# Fitting a nanobody to a DUF4123 protein

This site on a DUF4123 domain-containing protein from Enterobacterales mixes exposed aromatic and aliphatic side chains with charged groups and a stretch of strand. A binder has to cover the greasy patches without leaving the polar groups cut off from water and unpaired.

Target sequence: MHHLTTEQLADIPAKRLYALVCGLQYERAFGRELSYDKETVLPLFNTFPDTQIAWAGPWLINIADMPEREDELIQLEQQFPAVSWLETRTDFTVLAAHLASLLNILLDDGQVALFRYYDPGVLHSINTILSEEQRAHFLMGIEQWHYRHNGEHFTLTPFDTVQEKR

Starting nanobody (VHH): DVQLVESGGGSVQAGGSLRLSCAASGRTESLLLAAWFRQAPGKEREFVVAIFFDRGRKSYADSVKGRFTISVDNAKDTVYLQMNSLKPEDTAVYYCAAKGPNPPGLVDVLYWGLGTQVTVSS

Backbone model:
Amino acid sequence: MHHLTTEQLADIPAKRLYALVCGLQYERAFGRELSYDKETVLPLFNTFPDTQIAWAGPWLINIADMPEREDELIQLEQQFPAVSWLETRTDFTVLAAHLASLLNILLDDGQVALFRYYDPGVLHSINTILSEEQRAHFLMGIEQWHYRHNGEHFTLTPFDTVQEKR
Amino acid sequence: DVQLVESGGGSVQAGGSLRLSCAASGRTESLLLAAWFRQAPGKEREFVVAIFFDRGRKSYADSVKGRFTISVDNAKDTVYLQMNSLKPEDTAVYYCAAKGPNPPGLVDVLYWGLGTQVTVSS
Repeated sequence: MHHLTTEQLADIPAKRLYALVCGLQYERAFGRELSYDKETVLPLFNTFPDTQIAWAGPWLINIADMPEREDELIQLEQQFPAVSWLETRTDFTVLAAHLASLLNILLDDGQVALFRYYDPGVLHSINTILSEEQRAHFLMGIEQWHYRHNGEHFTLTPFDTVQEKR
Repeated sequence: DVQLVESGGGSVQAGGSLRLSCAASGRTESLLLAAWFRQAPGKEREFVVAIFFDRGRKSYADSVKGRFTISVDNAKDTVYLQMNSLKPEDTAVYYCAAKGPNPPGLVDVLYWGLGTQVTVSS
């Protein structure tokens, strides 16, 4: 029987909580913008033409390092479809880069569209609209993705291909 | 779908003024924002100004702040760009853009007009 030592367990990265927040709805609710902070608050609009409106787009917030922000985001979640929560061992900036890379999709007519997955209503549809391969890529490096839709709680996981409650 | 048609471009001497219009048609009631961009010969398209329709919040590029004003006439579904104190470096094709959900609302689409020429001579 093999035993893991305390040192071996200490090398496993801790699972951390992040919030994905719609900046437009945050400003609507609180009368102020989210403020960039390199370590805790990152805008996901980082490419032309959206950089100039980044304040209004999706933001990733490192809740593990800003637990005081959690209560206001729970309040926002109750008012608008504007918040979802991610749990992962993935580094903050790596997670932000991954999420930002998912925003722009190419439509069949050649238009580039913004995938609104930061709206929980859209997020609720991903199993319907994404192929299994697209879903696996979408959830890469994300262990649990929690959101509310029509007053109910849901969780996406990378290997769950059936929407059954437990 | 949304269609955008710009008008009001032309030639003017430095220090002059022009007013651009952008008429929107189609499914305009769900648009989130409108914006103006411009592209000078041999340069990349650059941001000029945006307005968010929910509360009328405006954002201007530093190069045009104080000289340009964006406004909206909701009754006509038209966005305006008032350009005052024009400089030769304002010479460009000006594009209207708008962003809003495409049915069933899973994506936002960025719609572009065809552009209108503004020429500012010294």

Numbering is sequential along each chain, with no antibody scheme, and every edit is to the binder. All structures and effects on binding here are computed estimates, not measurements.

## Round 1

The edits are A50P and R57F in CDR2 and G105R in CDR3. A50 grazes target I53, R57 forms a salt bridge with target E33 and rests on W55, and the G105 backbone hydrogen-bonds to target R116.

With these in place, the binder is predicted to fall far below the starting design. It has no reliable pose. Proline may distort the backbone and phenylalanine cannot pair with E33, but no edit can be singled out.

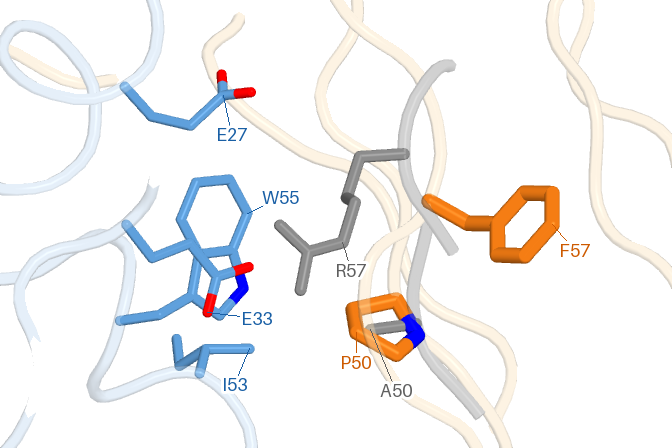
R57F and A50P near target E33, I53 and W55, with old side chains gray, new ones orange and target residues blue. These views use one predicted model apiece and draw its polar contacts as dashes; the discussion ignores those that don't recur across predictions.

## Round 2

F52H and S59F both alter CDR2. F52 lies against target L24, I53, W55 and A56, while S59 only brushes W55.

For predicted binding, the pair is strongly detrimental. No dependable complex emerges. Histidine may be too polar for this hydrophobic patch, or the added ring may crowd W55.

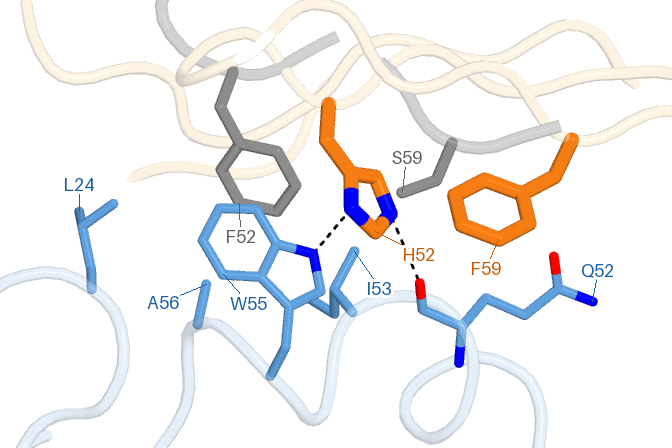
F52H and S59F beside target L24, I53, W55 and A56.

## Round 3

D54G changes a CDR2 residue that skims target L24, and G105T changes the glycine whose backbone bonds to target R116.

The computed binding call is a large loss. The binder cannot be placed with confidence, and the sparse original contacts do not explain why. Adding or removing glycine could alter loop shape.

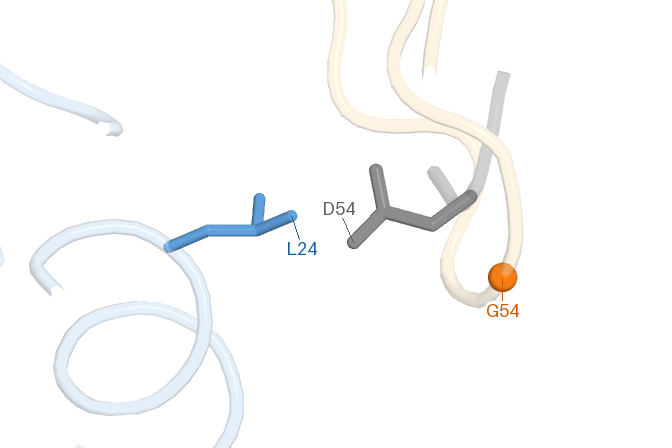
D54G next to target L24.

## Round 4

R57V replaces the partner of target E33 and W55. V107Y replaces a CDR3 valine nestled among target I105, A113, L114 and F115.

If tested, this variant is expected to come out far behind the working design. Its pose is unresolved. Valine offers E33 no charge, and tyrosine may be too large for the space at 107.

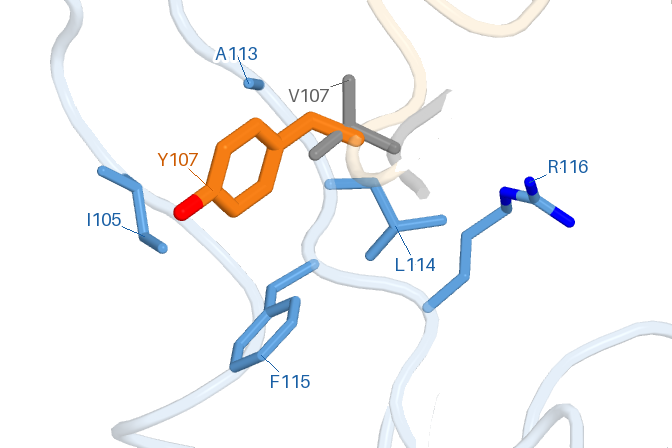
V107Y among target I105, A113, L114 and F115.

## Round 5

R57E and D108K reverse two charges. R57 pairs with target E33, while binder D108 pairs with target R116 and shares a backbone hydrogen bond with L114.

This binder is a much weaker predicted hit than the working design. No convincing pose is found, plausibly because each edit brings like charges together.

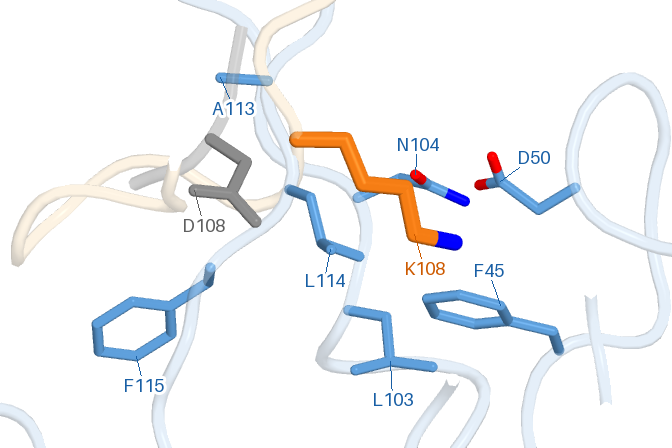
D108K laid onto the earlier design's pose, with target D50, A113, L114 and F115.

## Round 6

R57K changes the cation facing target E33 and W55. V107I adds a carbon beside target I105, A113, L114 and F115.

Grafting both onto the working design improves its modelled grip, and they are carried forward. K57 forms salt bridges with both target E27 and E33 while staying on W55, and I107 trades target I105 for L107. The extra charge pairing is a plausible cause, though neither edit is tested alone.

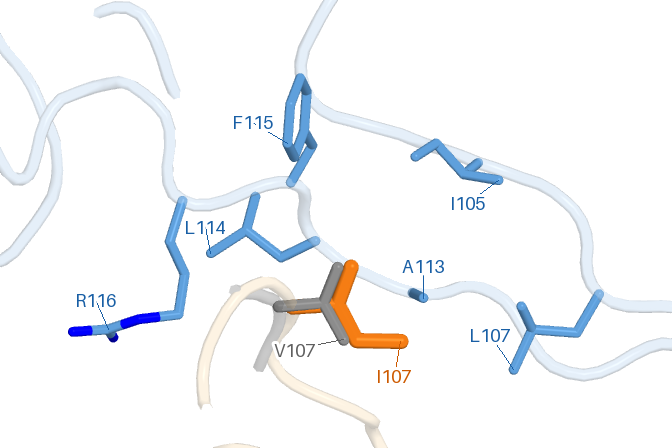
V107I with target I105, L107, A113, L114 and F115.

## Round 7

R55W, S59V and I107F come together. In CDR2, R55 pairs with target E27 and leans on R28, and S59 brushes target W55. I107 sits against target L107, A113, L114 and F115.

With these in place, the binder is predicted to underperform the working design badly. Its placement is uncertain. Tryptophan forfeits a salt bridge, and phenylalanine may overfill the space at 107.

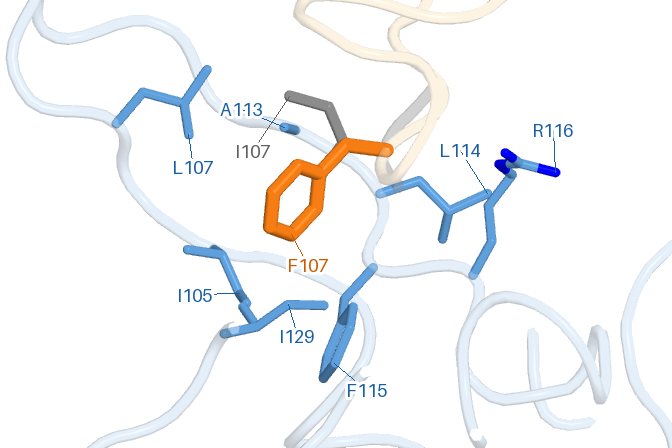
I107F against target L107, A113, L114 and F115.

## Round 8

R55I replaces the arginine paired with target E27. L106G removes a CDR3 side chain that touches target V122 and I129, at a position backbone-bonded to R116.

For binding, the combination is computed to be highly detrimental. It yields no trustworthy pose. Losing a charge pair, uncovering hydrophobic surface and making CDR3 more flexible could all contribute.

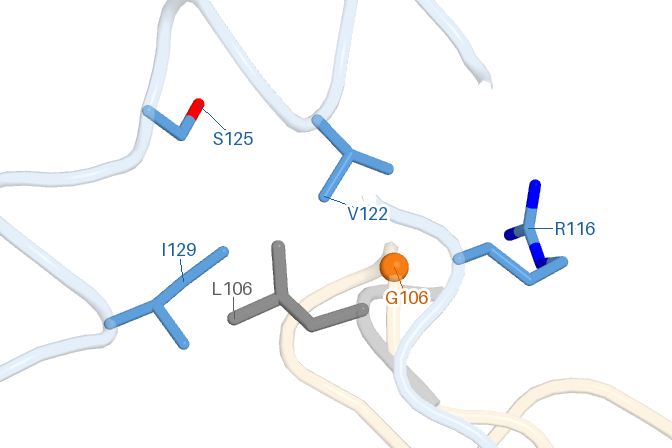
L106G near target R116, V122, S125 and I129.

## Round 9

F52L alters the residue covering target L24, I53, W55 and A56. I107Y alters the one facing target L107, A113, L114 and F115.

The predicted binding call is a heavy loss. No clear binding mode appears. An aromatic ring at 107 again looks too bulky, though leucine may also cover the W55 patch less well than phenylalanine.

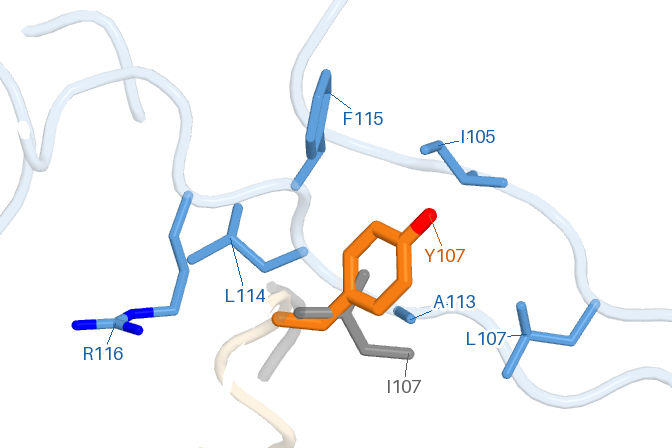
I107Y beside target L107, A113, L114 and F115.

## Round 10

K99R and L106I are both in CDR3. K99 forms a salt bridge with target D50, and L106 touches target V122 and I129.

If tested, the pair is expected to come out ahead of the working design, and both edits are kept. R99 holds D50 and also reaches target L114, while I106 adds target F115 to the earlier contacts. Framework F47 and W112 pick up target I53 and F48, respectively. The new shapes probably pack more fully while preserving charge and hydrophobicity.

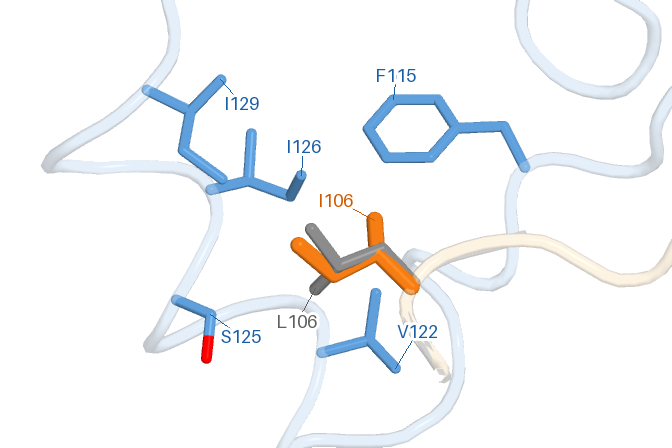
L106I with target F115, V122 and I129.

## Round 11

G105R, I107V and L110M all lie in CDR3. G105 now only grazes target R116 and V122, I107 contacts target L107 and A113 through F115, and L110 rests on target P49.

This binder is a stronger predicted hit and becomes the working design. R105 lies along target L107 and forms a salt bridge with the target's D108. V107 recovers its original contacts, M110 stays on P49, and binder V109 gains target A113. Binder I106 loses its F115 contact and backbone bond to R116, and binder D108 stops packing against L114.

The new salt bridge may outweigh these losses. G105R is also part of the poor round 1 variant, so the accompanying residues evidently matter.

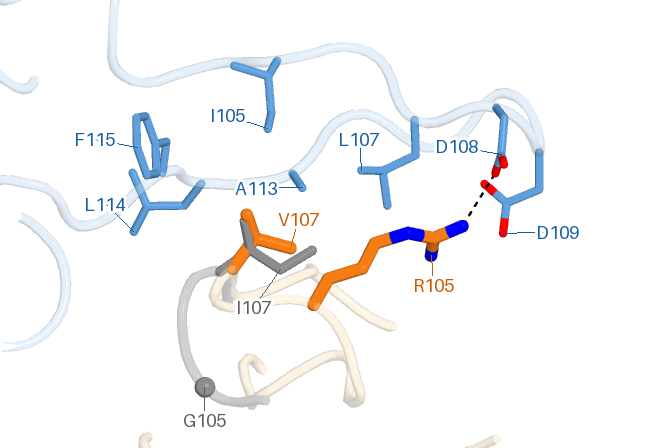
I107V and G105R with target I105, L107, D108 and F115.

## Round 12

The edits are D108W and V109N. Binder D108 has a salt bridge to target R116 and a backbone bond to L114, and V109 touches target A113.

Grafting them on leaves the modelled grip about unchanged, and they are not kept. W108 retains the backbone bond and lies against R116, while N109 hydrogen-bonds to target Q111. Either the salt bridge is dispensable or the new contacts offset its loss.

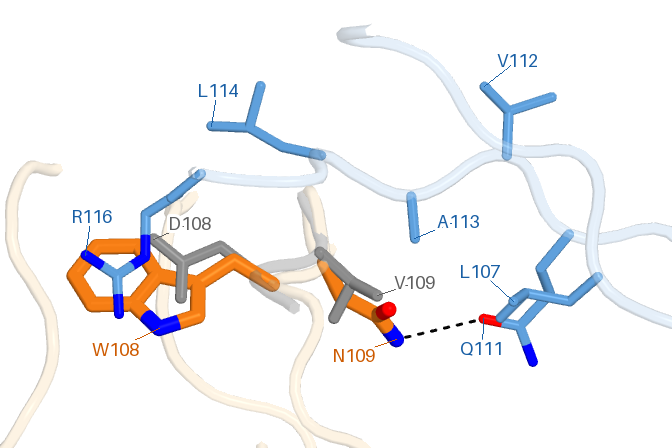
D108W and V109N beside target Q111, A113, L114 and R116.

## Round 13

A50L enlarges the residue grazing target I53. R55K replaces the arginine that pairs with target E27 and leans on R28.

With both in place, the binder is predicted to trail the working design by a wide margin. L50 presses on I53, and K55 keeps E27 but leaves R28. Despite gains such as a salt bridge from binder D54 to R28, binder F47 loses I53, S59 loses a hydrogen bond to target W55, and K57 no longer packs against E27. Bulk at 50 may displace its neighbours, but the contacts hardly explain so large a drop.

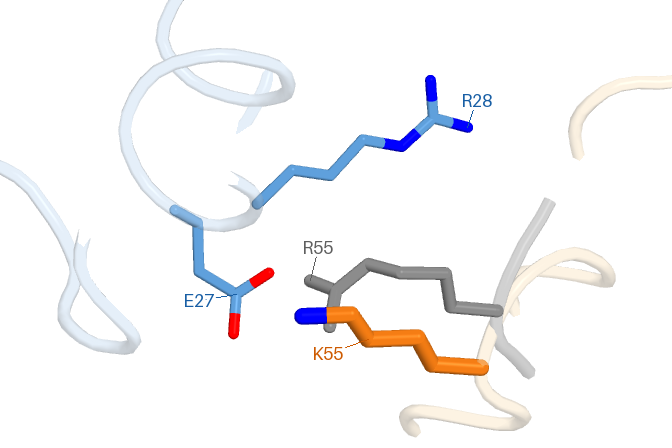
R55K next to target E27 and R28.

## Round 14

A50Y puts a ring where alanine just reaches target I53. D108K reverses the binder charge paired with target R116.

For predicted binding, these edits are severely detrimental. No reliable pose results. Crowding at I53 and repulsion from R116 would both fit earlier rounds.

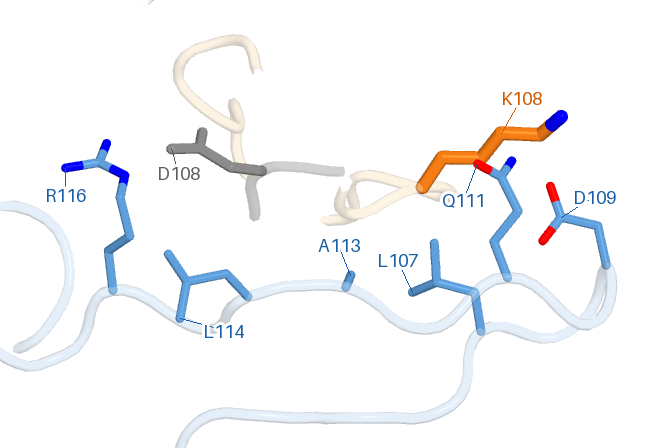
D108K laid onto the earlier design's pose, with target Q111, A113, L114 and R116.

## Round 15

R99W replaces the arginine that pairs with target D50 and touches L114. V109T adds a hydroxyl where valine meets target A113.

The computed binding call is a large loss. W99 keeps L114 but has no salt bridge, and T109 only skims target Q111 and A113. Binder R45, F52 and K57 lose packing against target F48, L24 and E27, respectively. An unpaired D50 and a bulky indole may shift the whole interface, though V109T could share the blame.

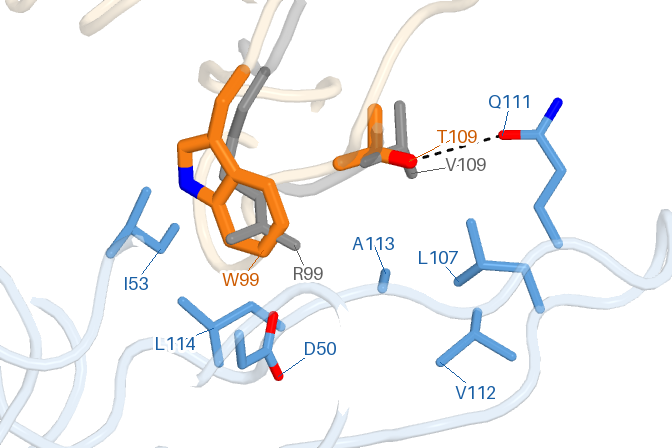
R99W and V109T with target D50, Q111, A113 and L114.

## What the target wants

The best design comes from round 11 and carries R57K, K99R, G105R, L106I and L110M, with 107 back at valine. It is predicted to bind far better than the start, with a confidently modelled interface.

Final sequence: DVQLVESGGGSVQAGGSLRLSCAASGRTESLLLAAWFRQAPGKEREFVVAIFFDRGKKSYADSVKGRFTISVDNAKDTVYLQMNSLKPEDTAVYYCAARGPNPPRIVDVMYWGLGTQVTVSS

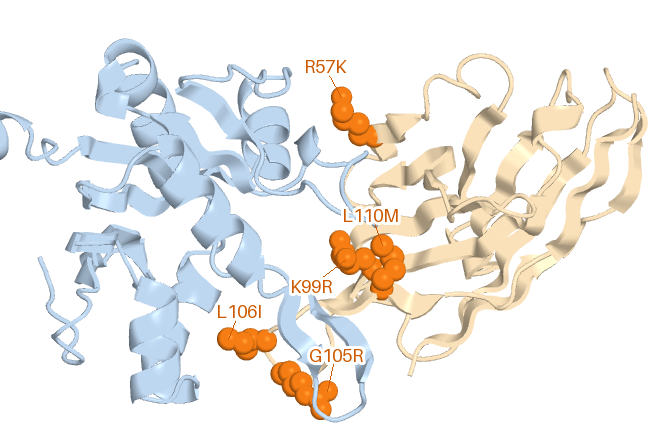
The final complex, with the target pale blue, the binder pale orange and side chains that differ from the start as orange spheres.

The predictions favor cations facing the target's acids: binder R55 at E27, K57 between E27 and E33, R99 at D50 and R105 at D108. They also favor hydrophobic cover, with binder F52 on the target's W55 patch, I106 on V122 and I129, and valine or isoleucine at 107 against A113 through F115. Binder M110 and framework F37, R45 and W112 cover target F48 and P49. Binder position 108 bonds to target L114 through its backbone and appears to accept aspartate or tryptophan.

The predictions disfavor variants with aromatics at 107, proline or bulk at 50, lysine at 108, glycine at 106, a replaced F52, or no positive charge at 55, 57 or 99. Every round combines edits, so each of these preferences remains an inference.